Client: My target is a Roadblock/LAMTOR2 domain-containing protein from Methanoregulaceae: MLKEKIKGYIERIKRIEGILDCALISRDGIMLGKSWEGEFNEPWLAAMCATLFASAESTSAILKLQPPDAVSIMIREKTIMVLGAGEKLLIVAIIGNAGTAAPGIPQLEGLAREIGGSF

My starting design is a 63-residue minibinder: DEVERRAAEVGVESLSVERDGDRLRATMRLRGGIEISVRFPAENFDDDDKDSILLVLLALVSA

The predicted pose of the binder on its target:
Amino acid sequence: MLKEKIKGYIERIKRIEGILDCALISRDGIMLGKSWEGEFNEPWLAAMCATLFASAESTSAILKLQPPDAVSIMIREKTIMVLGAGEKLLIVAIIGNAGTAAPGIPQLEGLAREIGGSF
Amino acid sequence: DEVERRAAEVGVESLSVERDGDRLRATMRLRGGIEISVRFPAENFDDDDKDSILLVLLALVSA
């Protein structure tokens, strides 16, 4: 089932060293699954993350740059990292103090490629 | 230049581009301690692309 597949990937991302929480969202900003419990304005978060990534991609294309592979926002002691996962999905990862230097980032990138190939 | 002028207009405290292995990371610090970064593959970038990369960051503030 598609729902079980997304849940499985969410659990795998969550177990990567340095990842506090994560979500899978569509490129058009729809929350497909998340690792945290409770309510946290998830539709707004998914839409904003997708918009941010799309803005970076579009501006890069206009300026004839290679496409970006990640966009990150650091607020206080947490980092929100948005990565492309194929043509249809994005990964949103919540990372602690290590931010973009977290030890599991290469594994996250490999999983992003695997997820993109599965959808 | 245009990048610095636009940065001052939106209240950006700093802009930088750093190489991180086979990637480039462009980072801007905003007032209030918020940082935004965009990461690009480092292959085939030259020094002339630096201003363009920084403009990508500035576009994110306007979005």
């Amino acid at each position: 089932m598609l729902k079980e597949k997304i849940k499985g990937y969410i659990e795998r991302i969550k177990r990567i060293e340095g990842i506090l929480d994560c979500a899978l969202i569509s490129r058009d900003g729809i929350m497909l699954g998340k690792s945290w419990e409770g309510e946290f304005n998830e539709p707004w978060l998914a839409a904003m993350c997708a918009t941010l990534f799309a803005s970076a991609e579009s501006t890069s294309a206009i300026l004839k740059l290679q496409p970006p592979d990640a966009v990150s926002i650091m607020i206080r002691e947490k980092t929100i990292m948005v990565l492309g996962a194929g043509e249809k999905l994005l990964i949103v990862a919540i990372i602690g103090n290590a931010g973009t230097a977290a030890p599991g980032i290469p594994q996250l990138e490999g999983l992003a490629r695997e997820i993109g190939g599965s959808f | 230049d245009e990048v610095e002028r636009r940065a001052a207009e939106v209240g950006v405290e700093s802009l930088s581009v750093e190489r991180d292995g086979d990637r480039l990371r462009a980072t801007m610090r905003l007032r209030g301690g918020i940082e935004i970064s965009v990461r690009f593959p480092a292959e085939n970038f030259d020094d002339d692309d630096k201003d363009s990369i920084l403009l990508v960051l500035l576009a994110l503030v306007s979005a």

How does it sit?

Consultant: Its third strand pairs with the target strand running from D69 to M74. Its second helix lies against target residues L52 through L65, while binder R23 and R39 form salt bridges with target D69 and E109. All structures and binding effects here are computed, not measured, and may be mistaken.

Client: The first candidate is R23Y+R39L+S52F, replacing both those arginines and a serine touching target L63 and L65.

Consultant: Predicted affinity falls sharply, and no reliable pose emerges. Removing both positive charges beside an acidic patch could be responsible, as could crowding by phenylalanine.

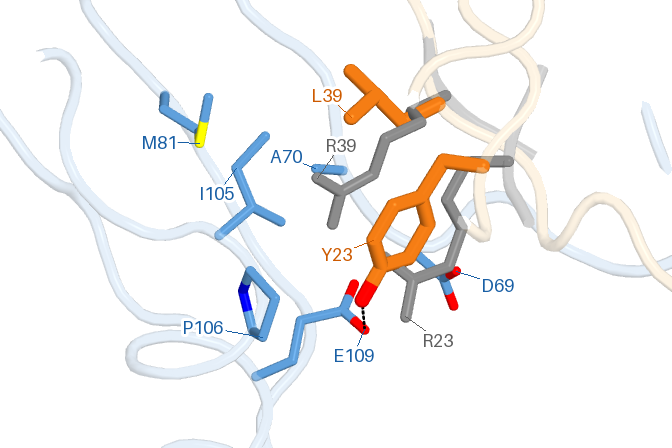
R39L and R23Y near target D69 and E109, with old side chains gray, new ones orange and target residues blue. Dashes in these pictures mark polar contacts in a single prediction; the description keeps to bonds found in a majority of the models.

Client: What about A59Q? The alanine touches target T59.

Consultant: It is predicted to strengthen binding and becomes the parent sequence. Glutamine touches the same threonine, perhaps covering it more fully.

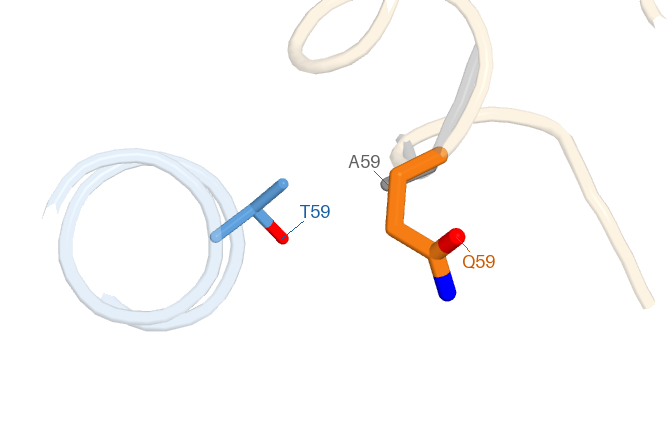
A59Q beside target T59.

Client: Next is G33S+S37V+L60Q. Glycine grazes target M74, serine pairs with target S72, and leucine contacts target L52, S55 and A56.

Consultant: The calculation disfavors it. The binder shifts, with glutamine hydrogen-bonding to target S55 and leaving L52 and A56 for S58 and I62. That patch may prefer a nonpolar partner.

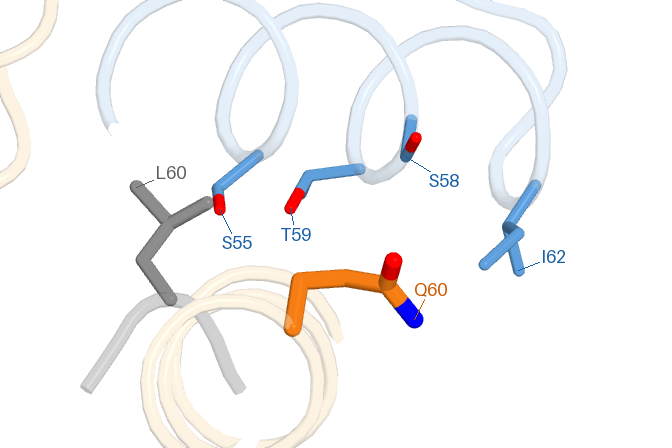
L60Q near target S55, S58 and I62, with the old binder overlaid on the new pose.

Client: And L60F alone, at that same patch?

Consultant: This is predicted to weaken binding. The ring keeps target L52 and A56 but loses S55, suggesting a poorer fit.

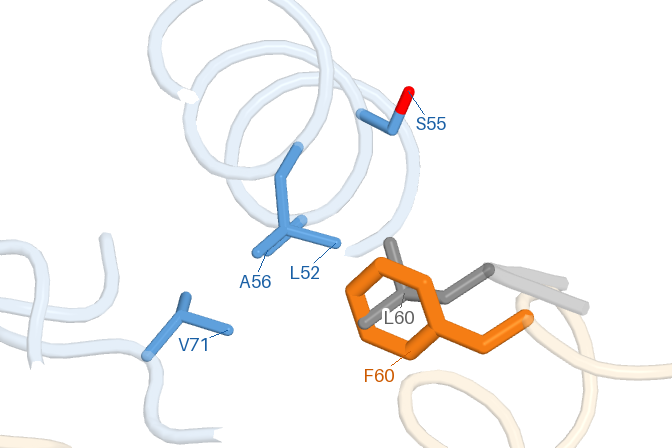
L60F beside target L52, S55 and A56.

Client: How about R23K+E35I+Q59K? The old residues meet target D69, M74 and T59, respectively.

Consultant: Predicted affinity falls. All those contacts persist, so they don't explain the loss.

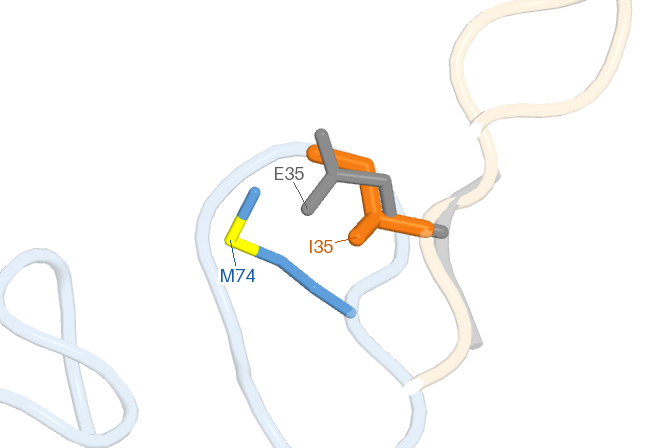
E35I beside target M74.

Client: E35I+R39D repeats the mutation beside target M74 and replaces the arginine bridging to target D69 and E109.

Consultant: The calculation favors it, and both mutations carry forward. Strand pairing survives, although aspartate loses the salt bridges and sits near the like-charged target E109. Isoleucine may suit the nonpolar methionine well enough to compensate, but neither effect is isolated.

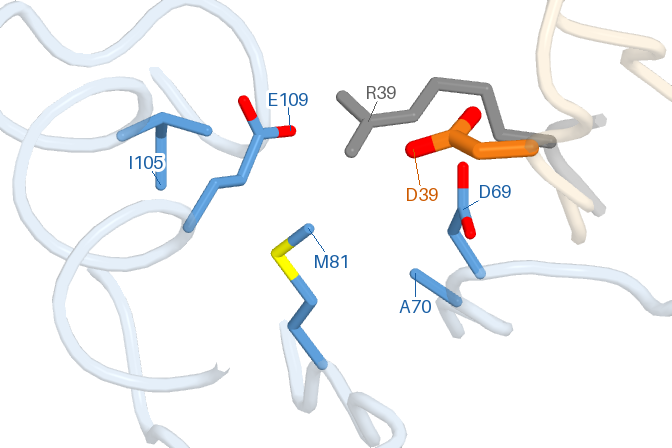
R39D near target D69, A70 and E109.

Client: What of R23K+S37N+F40W? Arginine now bridges to target E109, serine pairs with target S72, and phenylalanine rests against target L65, P67 and P68.

Consultant: It is predicted to impair binding. Lysine keeps the bridge, asparagine adds a hydrogen bond to target S72, and tryptophan bonds to target S60 and Q66. Binder V56 loses target S60, but the cause remains unclear.

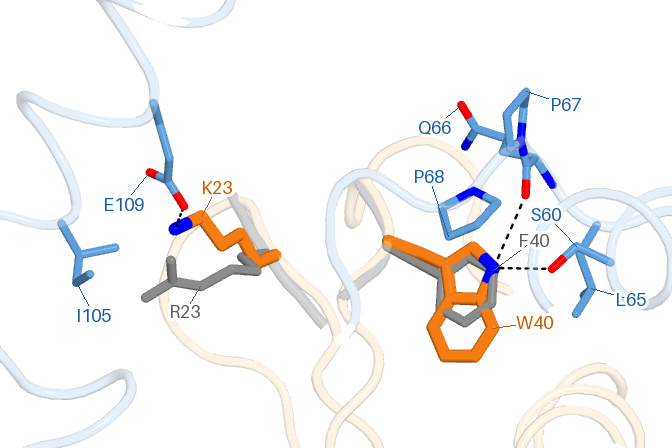
F40W and R23K with target S60, Q66 and E109.

Client: And I36V+S37N+F45I? Isoleucine grazes target S72 and I73, serine pairs with target S72, and phenylalanine has no consistent partner.

Consultant: Predicted affinity falls steeply, with no dependable pose. Valine and asparagine might disturb the pairing strand, since asparagine is generally a poor strand former.

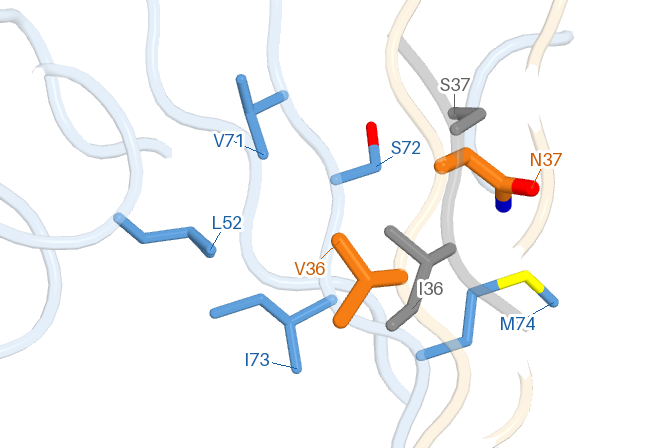
S37N and I36V near target S72 and I73.

Client: Then D39M+N44R+V56I? Aspartate pairs with target D69 and A70, asparagine brushes target Q66, and valine nestles against target A56, T59 and S60.

Consultant: This is strongly disfavored by the calculation, leaving the binder's placement uncertain. Isoleucine may overfill the space between the helices, though the other mutations could contribute.

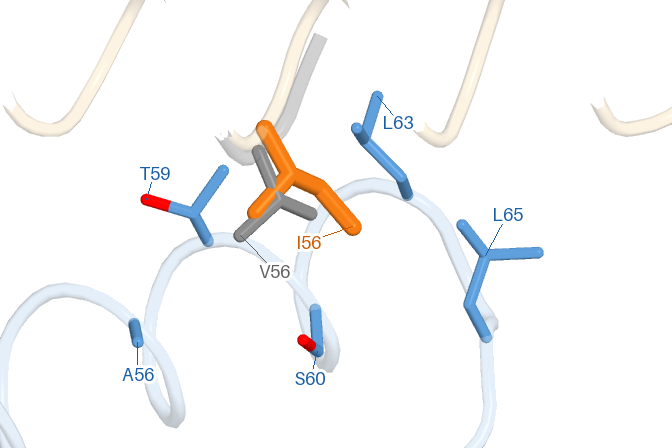
V56I near target A56, T59 and S60.

Client: Consider D1S+F40W+L60V. Aspartate has no stable contact, phenylalanine meets target L65, P67 and P68, and leucine meets target L52, S55 and A56.

Consultant: Together they are predicted to improve binding, giving a new parent sequence. Tryptophan hydrogen-bonds to target S60 and the Q66 backbone, while valine keeps target S55 and A56. Tryptophan offers a donor that phenylalanine lacks, but it also appears in a disfavored candidate, so its companions seem to matter.

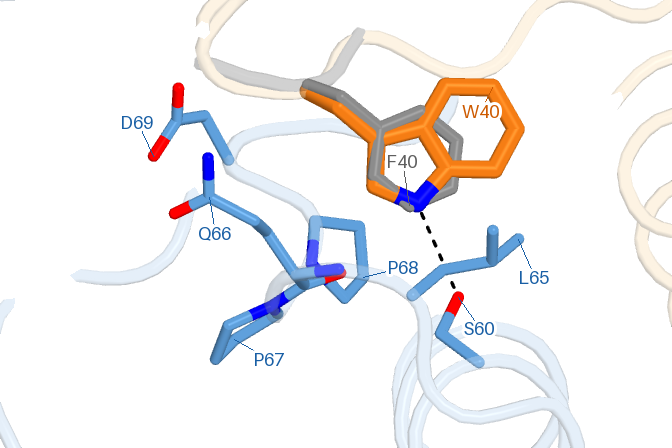
F40W among target S60, L65, Q66 and P68.

Client: What about R23K+N44G+F45I? Arginine bridges to target E109, asparagine skims target Q66, and phenylalanine now touches target L65.

Consultant: Predicted affinity rises, and all three are kept. Lysine preserves the bridge, isoleucine meets target Q66, and glycine makes no lasting contact. Glycine's flexibility might help the binder loop settle.

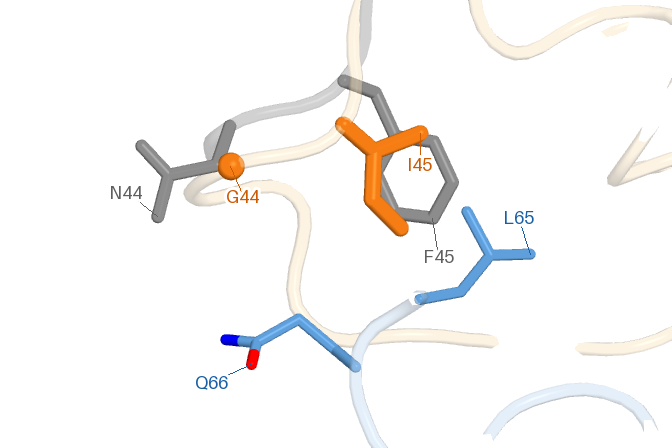
F45I and N44G near target L65 and Q66.

Client: Next comes I34F+I35M+D49T. Binder I34 lightly touches target I73 through I75, binder I35 pairs with target M74, and aspartate contacts target L65.

Consultant: These are predicted to weaken binding. Methionine and threonine keep the old contacts. Phenylalanine settles on target I73 and I75 while binder I36 loses target I73, so the ring may displace its neighbor.

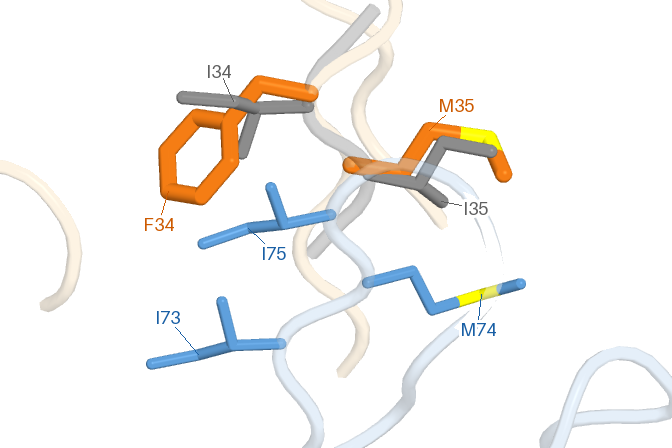
I35M and I34F beside target I73, M74 and I75.

Client: And I34L+D39P+V60Y? Besides that lightly engaged isoleucine, it replaces the aspartate pairing with target D69 and A70 and the valine on target A56.

Consultant: The calculation heavily disfavors it and finds no convincing pose. Proline lacks a backbone amide hydrogen and probably disrupts strand pairing; tyrosine may also be too bulky.

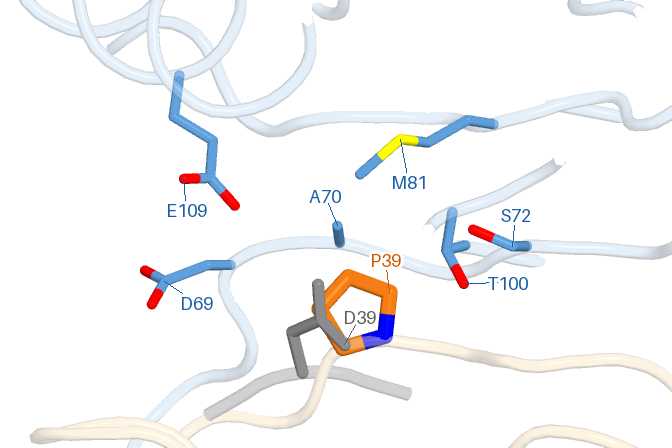
D39P near target D69 and A70, with the variant overlaid on the earlier pose.

Client: How does I34L+I35V fare, where the isoleucines face target I73 through I75?

Consultant: Predicted affinity is essentially unchanged, so the parent sequence stays. Valine loses packing against target M74 but retains the backbone pairing, which may matter more.

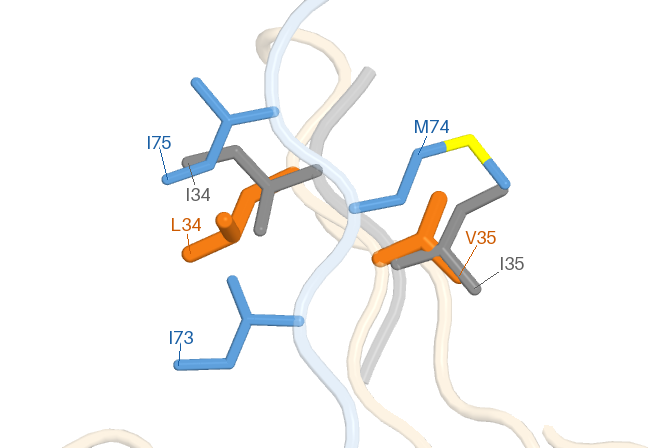
I35V and I34L alongside target I73, M74 and I75.

Client: What about V38Q+S52D+I53V? Valine grazes target P68, A70 and V71, serine contacts target L63 and L65, and isoleucine just reaches target L65.

Consultant: It is predicted to impair binding severely, without a trustworthy pose. Burying polar glutamine or charged aspartate against these nonpolar residues is probably costly.

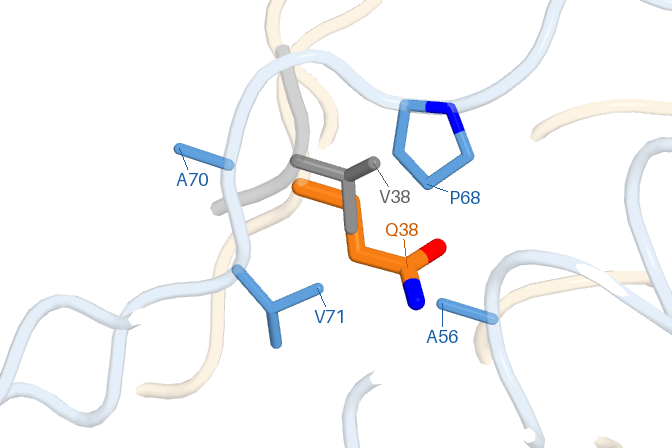
V38Q near target P68, A70 and V71.

Client: Then M28A+I53L+A63N? Methionine has no regular partner, isoleucine skims target L65, and alanine brushes target T51, L52 and S55.

Consultant: This is predicted to strengthen binding and becomes the parent sequence. Leucine packs against target L65, while asparagine touches target L52 and hydrogen-bonds to target S55. Either could help secure the helix.

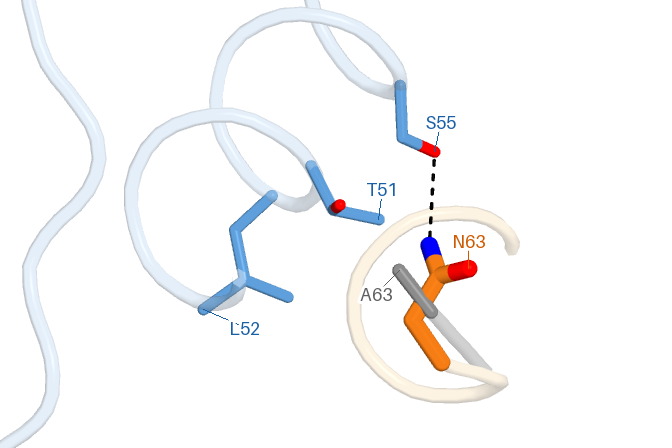
A63N near target T51, L52 and S55.

Client: And I34T+L53V? The old residues now rest on target I75 and L65.

Consultant: Predicted affinity holds about level, and neither is adopted. Threonine only grazes the target strand and valine still reaches target L65, suggesting some tolerance at both positions.

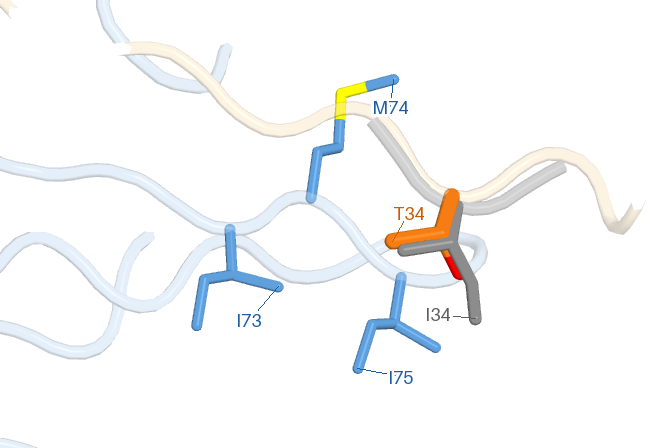
I34T beside target I73, M74 and I75.

Client: What does V56L do? The valine sits against target A56, T59 and S60.

Consultant: Alone, it is predicted to weaken binding greatly. Leucine trades target A56 for L63, binder S52 loses target L63 and L65, and binder I45 loses target Q66. The larger side chain probably wedges the surfaces apart.

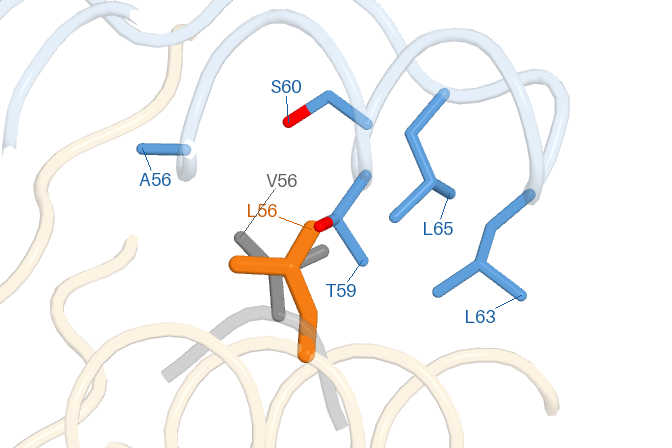
V56L among target A56, T59, S60 and L63.

Client: How about I45L+D49S, replacing residues that contact target Q66 and L65?

Consultant: The calculation shows no clear preference, so the parent sequence stands. Both contacts become glancing, suggesting they contribute little.

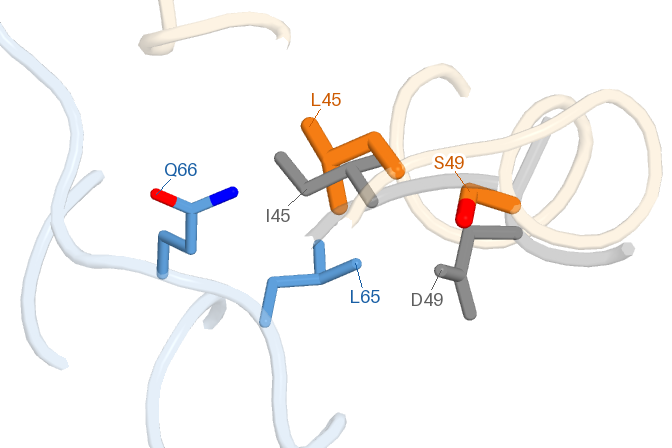
I45L and D49S near target L65 and Q66.

Client: Which design comes out best overall?

Consultant: The one carrying D1S+R23K+M28A+E35I+R39D+F40W+N44G+F45I+I53L+A59Q+L60V+A63N. Its predicted affinity is far above the starting design's, and its interface is confidently modelled.

Its sequence is: SEVERRAAEVGVESLSVERDGDKLRATARLRGGIIISVDWPAEGIDDDDKDSLLLVLLQVVSN

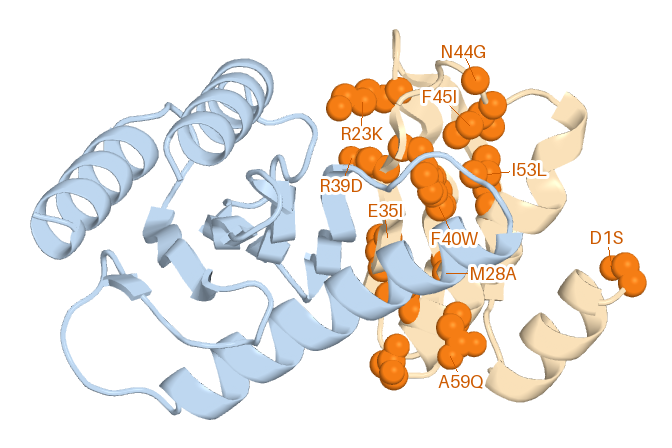
The final complex, with the target pale blue, the binder pale orange and mutated side chains as orange spheres.

Client: So what does this target want from a binder?

Consultant: The predictions favor backbone pairing through binder positions 35, 37 and 39, with isoleucine or valine at 35, serine at 37 and no proline at 39. Aspartate is accepted at 39, with a positive residue at binder 23 facing the target's acidic patch. Against the target loop, they favor binder W40, G44 and I45, though only as parts of combinations.

On the binder helix, the clearest preferences are valine over leucine at 56, glutamine over alanine at 59, and an aliphatic residue over phenylalanine at 60. Combined mutations also suggest keeping 38 nonpolar, 52 small and uncharged, 53 aliphatic and 63 able to hydrogen-bond. Above all, the predictions argue against extra bulk at binder 56, where the helices appear to fit closely.